Designing a minibinder against a Bacillus NIL domain

The surface that the binder covered ran along an exposed strand of the target, a NIL domain-containing protein from Bacillus, and across a neighbouring helix and loops. It offered backbone for hydrogen bonding and hydrophobic side chains, with charged residues around the rim.

The target sequence was: MSVIREICNKVAVMEGGRIVEQGSVFDVFAKPQTEIAQNFVRTVIHDEIPQSYISQAEGNPIIWKINFIGANSGKPLLSTVAKRFDVDLNVLSANISEIQETPFGNLIIEVTGEKSEIRKAFDYIQAENILVQEVRIHE

The 90-residue starting binder was: DPPIDFDSPEARRILARIARVLRRNGYVVVSHEWRRDDDGNPTLTLTKYLADQSPSRRSPITFPGPEEDGRKRLPSTKSVDRALYFIFGR

Modelled complex:
């Protein structure tokens, strides 16, 4: 039986009750070592910016691609960020699933605000065992 | 894959929960679609836009939810509530 779990801000991949891989969220998504982890990463990442948004977007807005694995994230992501930083967040896509009570998924979020506030919010998210990447519609 | 009734009370309850949270967070929900993904898991996609923006800025939001002991059935209410809480809070 295979499980992905968050333990002390790290992700553990388990098989038969044994940890077979562990690391930060970034390490597991970037360099999955086991076939179990590779399959989870493949299943979780649906990271395309919606075409309907691309066709109507003005300028080159800041977009975050967010990927997470956690047994119970505990903190609501968008409301926490909006309370701590002066940024506006618009969810463009969310794909959130669960395996054995471990939530995992991705979000695509348009972010508006002062550059310094956006950077602070980005750094906050990175510190929360969440993989966040800034992308732009136009390379 | 077993058949899924996307018109069932369970499916409608999931949709209602998600739509209510989206509206509470300033979204207008335009439409929804249940489908199966490439692995046969049911997914619900809602098309929405922020109420203070143009309806032309609509985009999808998808809520898949493989269950604890299996896939290819509707997500549980607990799973949906956990996902909504993670994104939006209460």

All structures and statements about binding here came from computation, not experiment. Each mutant was made from, and compared with, the best design so far, called the reference. Edits always refer to binder residues.

With E67D, predicted binding was unchanged. This strand glutamate had only grazed target E98, and the shorter aspartate made no steady contact, so there seemed little to lose. The reference stayed.

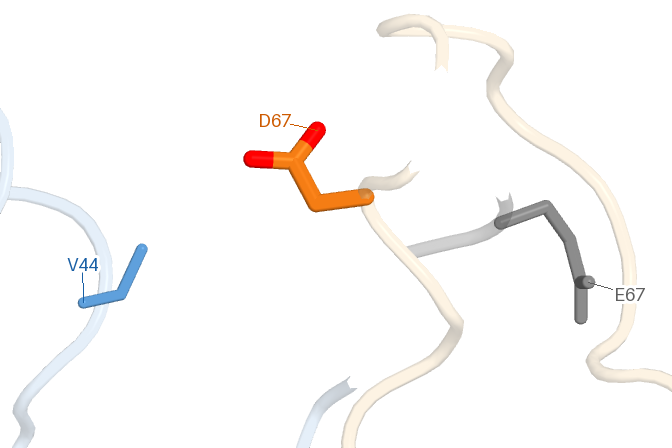
E67D near target V44, with the old binder laid onto the new pose; old side chains are gray, new ones orange and target residues blue. The close-ups each come from a single predicted structure, whose polar contacts are dashed; the description keeps to bonds found in a majority of the models.

Y85D was predicted to be tolerated, with no gain to carry forward. The tyrosine, in the binder's second helix, had rested against target P76, which aspartate hardly reached. Ring stacking on proline is often favorable, but here it appeared dispensable.

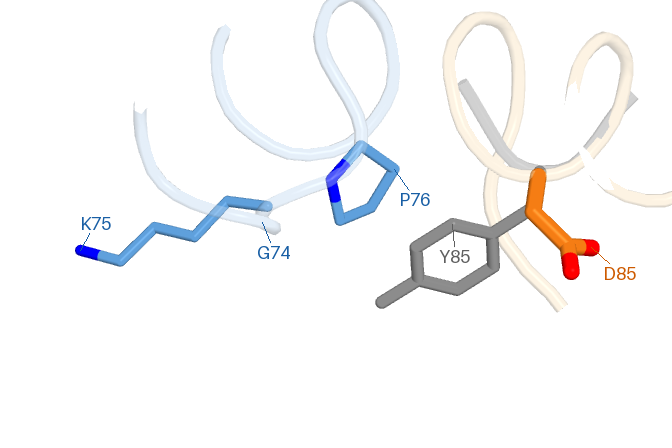
Y85D with target G74, K75 and P76.

Together, I61N, E68Q and I87V had a strongly negative predicted effect. Binder I61 had lain against target A94, E68 had brushed target Q100 and E101, and I87 had sat among target L78, I96 and L107. The mutant could not be placed reliably on the target, leaving no contacts to explain the drop.

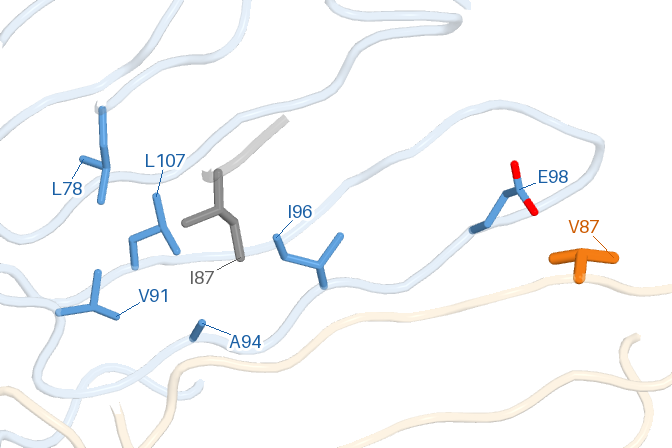
I87V with target L78, A94, I96 and L107, the mutant laid onto the earlier design's pose.

The F86Q mutant was predicted to bind more weakly. The helical phenylalanine had pressed against target F68 and L77. Glutamine kept the backbone hydrogen bond to L77 but lost the side-chain packing, suggesting that a polar amide was a poor substitute for a ring on this hydrophobic patch.

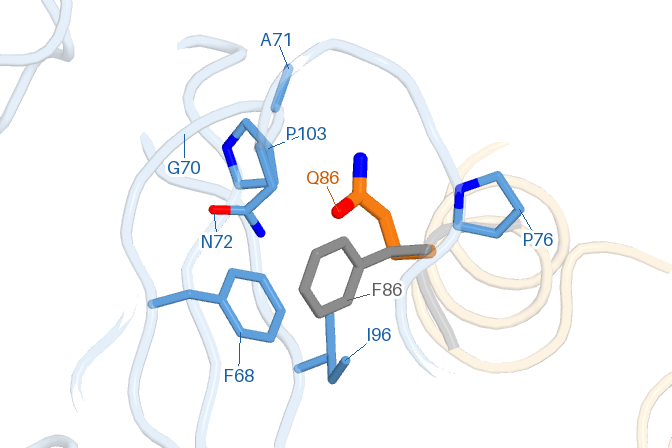
F86Q with target F68, A71, P76 and I96.

I87V alone left predicted binding unchanged and was not kept. Valine, one carbon smaller, preserved the backbone bond to target L78 and the packing against L78, I96 and L107. The earlier triple mutant's drop therefore probably involved I61N or E68Q.

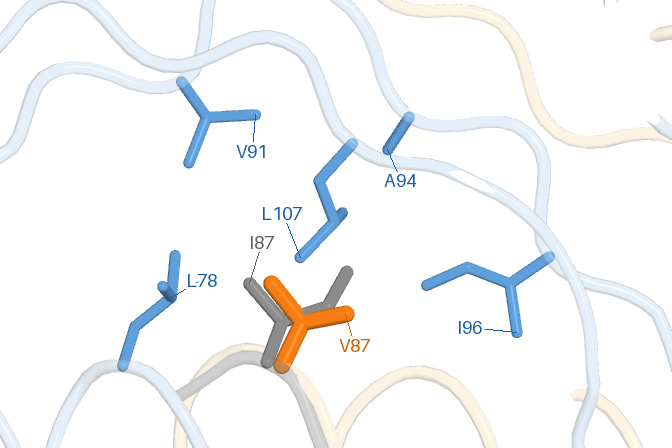
I87V with target L78, V91, I96 and L107.

Combining I61D, E68Q and R82Q was predicted to impair binding. Aspartate gave up the isoleucine's contact with target A94, while position 68 remained peripheral. Glutamine at 82 lay against target P103, without the arginine's salt bridge to target E98, and binder R57 lost its bridge to target E110. A charge at a hydrophobic strand position was a plausible cause, though not an isolated one.

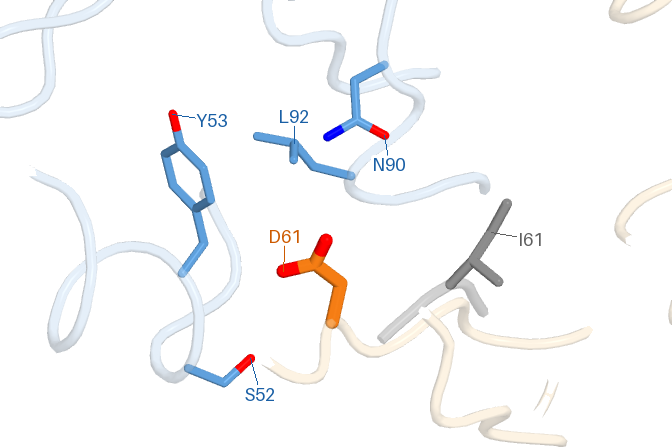
I61D with target Y53, N90 and L92, the old binder laid onto the new pose.

For K48L, R57L and A83W together, predicted binding was reduced. The leucines could not reproduce the hydrogen bond from binder K48 to the backbone of target V91, or the salt bridge from R57 to target E110. Tryptophan extended the alanine's contact with target I96 to F68, A94 and L107, but binder I87 lost touch with I96. Broader packing apparently did not repay the losses.

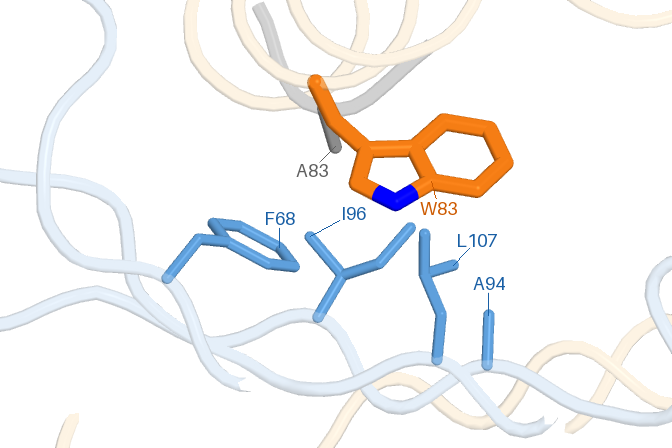
A83W with target F68, A94, I96 and L107.

R57T, Y85L and I87L were jointly predicted to be damaging. Leucine at 87 kept the isoleucine's contacts, and leucine at 85 loosened the dispensable contact with target P76. Suspicion fell on the loop threonine, which lacked the salt bridge to target E110 and the backbone bond to target Q56, although a subtler misfit at 87 remained possible.

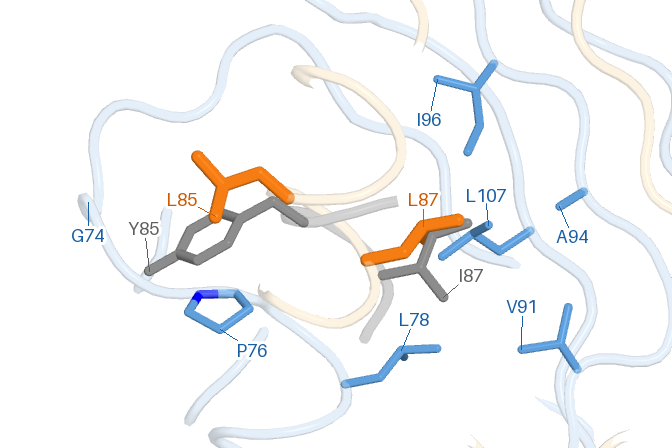
I87L and Y85L with target P76, L78, I96 and L107.

The predicted effect of S59A, E68R and Y85N was neutral. Alanine lost the loop serine's packing on target P50 and L92 and its hydrogen bond to the L92 backbone, and asparagine scarcely met target P76. Binder R68, however, gained a backbone bond with target E98 and lay against I99 and F104. Gains and losses may have cancelled, and the starting design remained the reference.

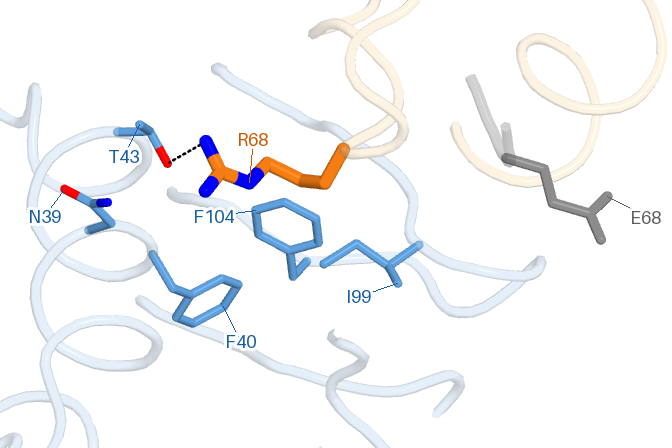
E68R with target F40, I99 and F104, the old binder laid onto the new pose.

P66R was predicted to improve binding. The strand proline had only skimmed target S97 and E98, whereas the long, positive arginine lay along E98 and formed a salt bridge with it. Binder R82 gave up that partner, sitting instead by target E101 and P103. Binder T62 gained a backbone bond with target I96, F63 packed against I96, and K48 reached the backbone of target L92. Both charge pairing and closer strand pairing probably helped. This mutant became the reference.

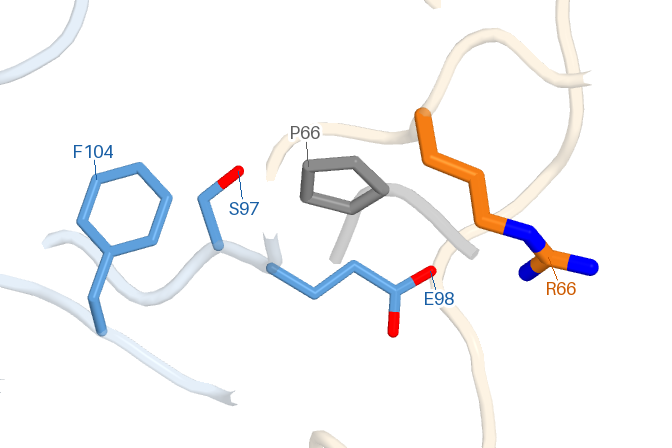
P66R with target S97, E98 and F104.

A mutant carrying Y27L, P60A and R82A was predicted to bind far more weakly. Leucine had no hydroxyl to continue the tyrosine's hydrogen bonds to target N90 and the V91 backbone. The alanines lost the proline's packing on target P50 and the arginine's hold on target E101 and P103. Separate parts of the interface thus loosened at once.

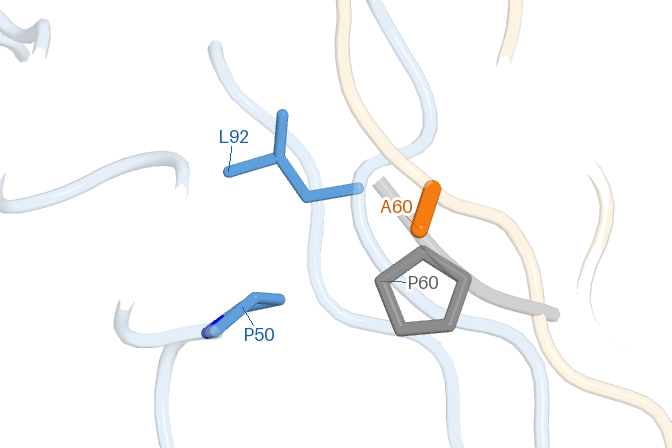
P60A with target P50 and L92.

R82A by itself had a negative predicted effect. Alanine could not hydrogen-bond to the backbone of target E101 and hardly reached P103, and binder K48 lost its bond to target L92. The arginine seemed useful even without its salt bridge, though the triple mutant's larger drop implicated Y27L or P60A too.

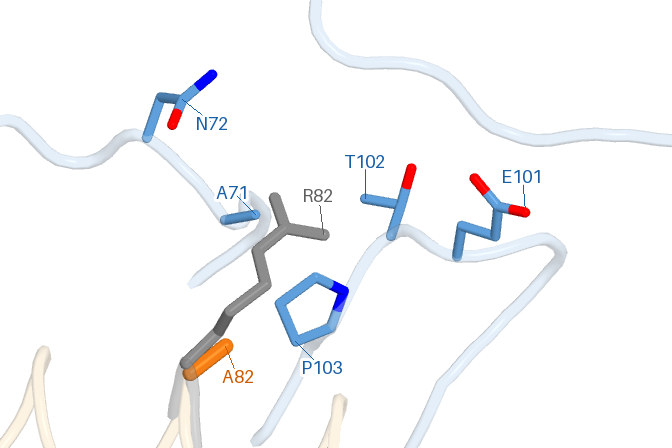
R82A with target E101, T102 and P103.

K48H, F63Y and F86Q together were predicted to be highly damaging. Histidine kept the lysine's bond to the backbone of target V91 but missed L92, while tyrosine packed on target I96 as phenylalanine had. Glutamine at 86 still touched target F68 and bonded to the G70 backbone, but lost the packing on A71, L77 and I130. That echoed F86Q alone, though the other edits may have contributed.

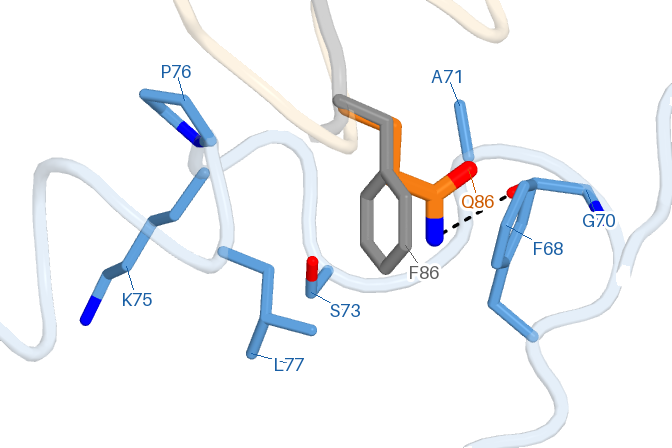
F86Q with target F68, G70, A71 and L77.

Predicted binding was also compared for S56D, R82A and G89A together, and it was reduced. Position 56 stayed at the fringe of target Q56, and the new methyl group at 89 met target P76. Alanine at 82 again lost the bond to target E101, which may have been enough to explain the outcome.

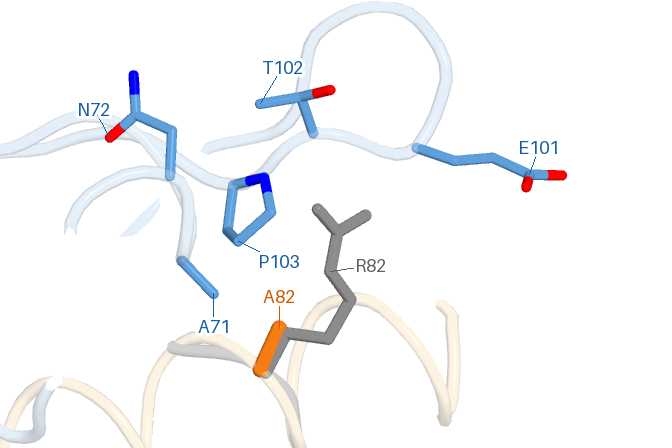
R82A with target A71, E101 and P103.

R82Y was predicted to impair binding. Tyrosine kept contact with target P103 and added packing and hydrogen bonds at target G70 and A71, but the bond to the E101 backbone disappeared, as did binder K48's bond to target L92. Since alanine had also fared worse, arginine's particular reach or charge seemed to matter more than bulk.

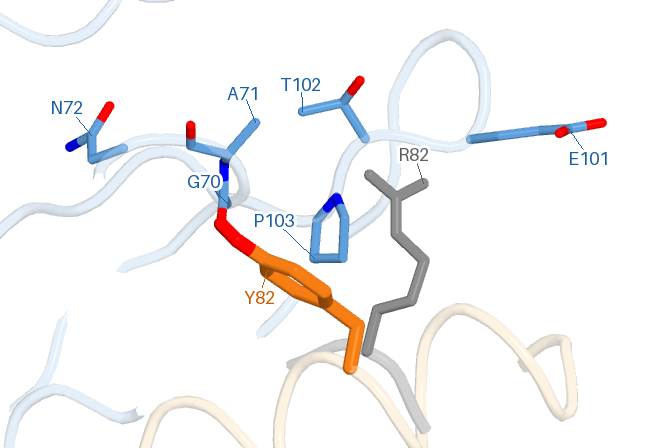
R82Y with target G70, A71, E101 and P103.

With G89D, predicted binding was sharply reduced. The glycine, just past the binder's second helix, had lightly touched target P76 and S79. Aspartate made a salt bridge to target K83, but binder K48 and T62 lost their bonds to the backbone of target L92 and I96. The new pairing may have pulled the binder out of alignment, or aspartate may have strained the loop.

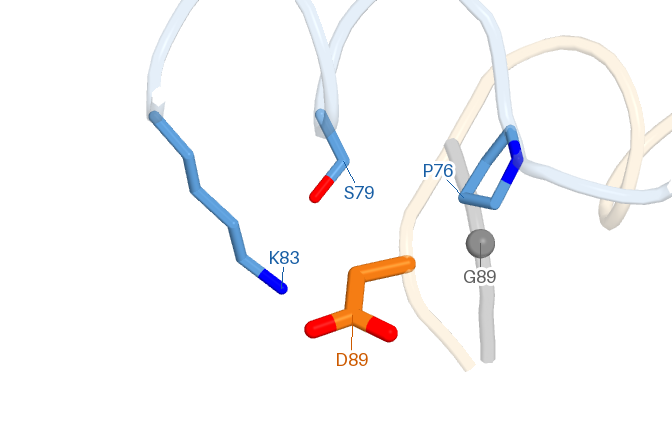
G89D with target P76, S79 and K83.

The combination of S59P, P64I and T77D was predicted to be advantageous. Proline at 59 gave up the serine's hydrogen bond and packed against target Y53 and L92, with binder P60 also meeting Y53. Isoleucine at 64 stayed against target S97 and formed a backbone bond with I96, plausibly because it supplied the amide hydrogen that proline lacks. Position 77 made no steady contact before or after. No edit could be credited alone, and all were carried into the new reference.

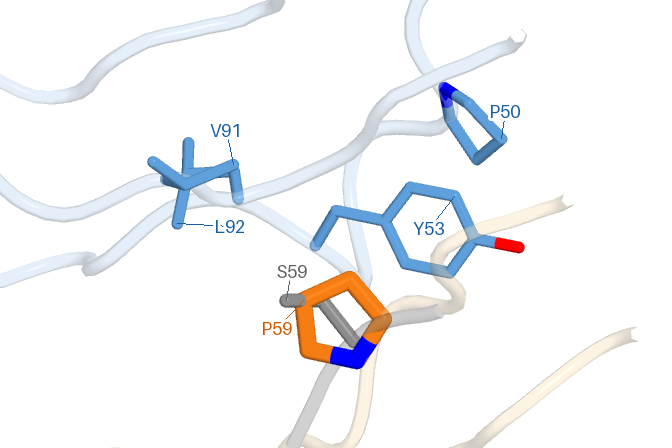
S59P with target P50, Y53, V91 and L92.

V29I left predicted binding unchanged. Neither side chain at this strand position made steady contact with the target, so the extra carbon presumably had nothing to engage. The reference stayed.

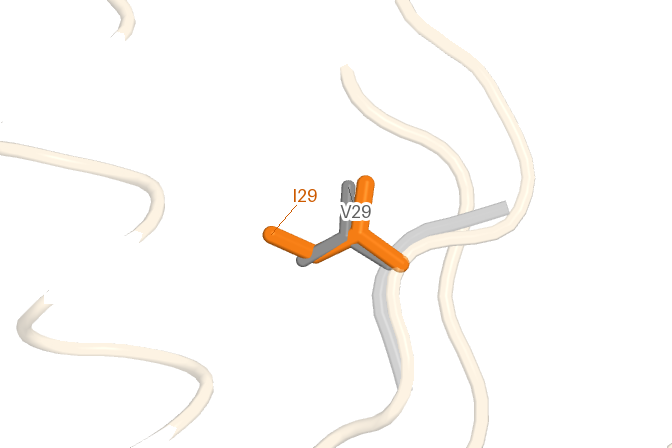
V29I, with no target residue close enough to be drawn.

The best design overall carried S59P, P64I, P66R and T77D. It was predicted to bind far more tightly than the start, with a confidently modelled interface.

Its sequence was: DPPIDFDSPEARRILARIARVLRRNGYVVVSHEWRRDDDGNPTLTLTKYLADQSPSRRPPITFIGREEDGRKRLPSDKSVDRALYFIFGR

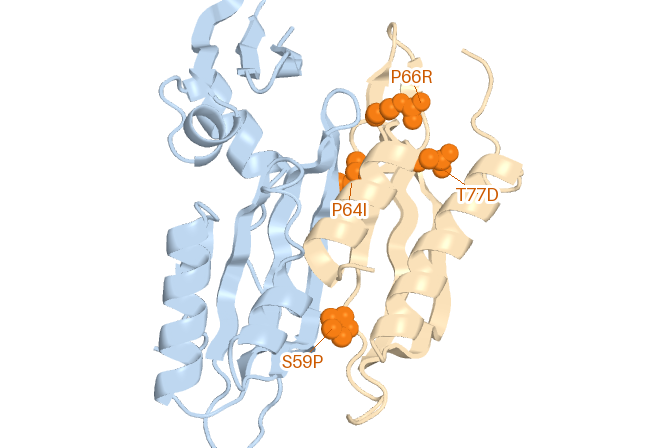
The final complex, with the target pale blue, the binder pale orange and side chains that differ from the start as orange spheres.

The predictions favored a binder strand paired with the backbone of target A94 and I96, through positions 60, 62 and 64, with hydrophobic side chains at 61 and 63. Proline at 59, against target Y53 and L92, and isoleucine at 64 were favored as part of a joint change. On the helix, the models preferred an aromatic ring at 86 against target F68 and L77, and an aliphatic residue at 87 by target L78, where valine also served.

Around that core, the predictions favored arginine at 66 for target E98 and arginine at 82 for the E101 backbone and P103. Binder Y27 and K48 supplied hydrogen bonds along target N90 to L92, although their value was tested only in combinations. Positions 29, 67 and 85 accepted change. The models argued against glutamine at 86, alanine or tyrosine at 82, aspartate at 89 and, less certainly, polar residues at 61. Above all, they favored preserving the hydrogen bonds to the target's exposed strand, even when a new contact was available elsewhere.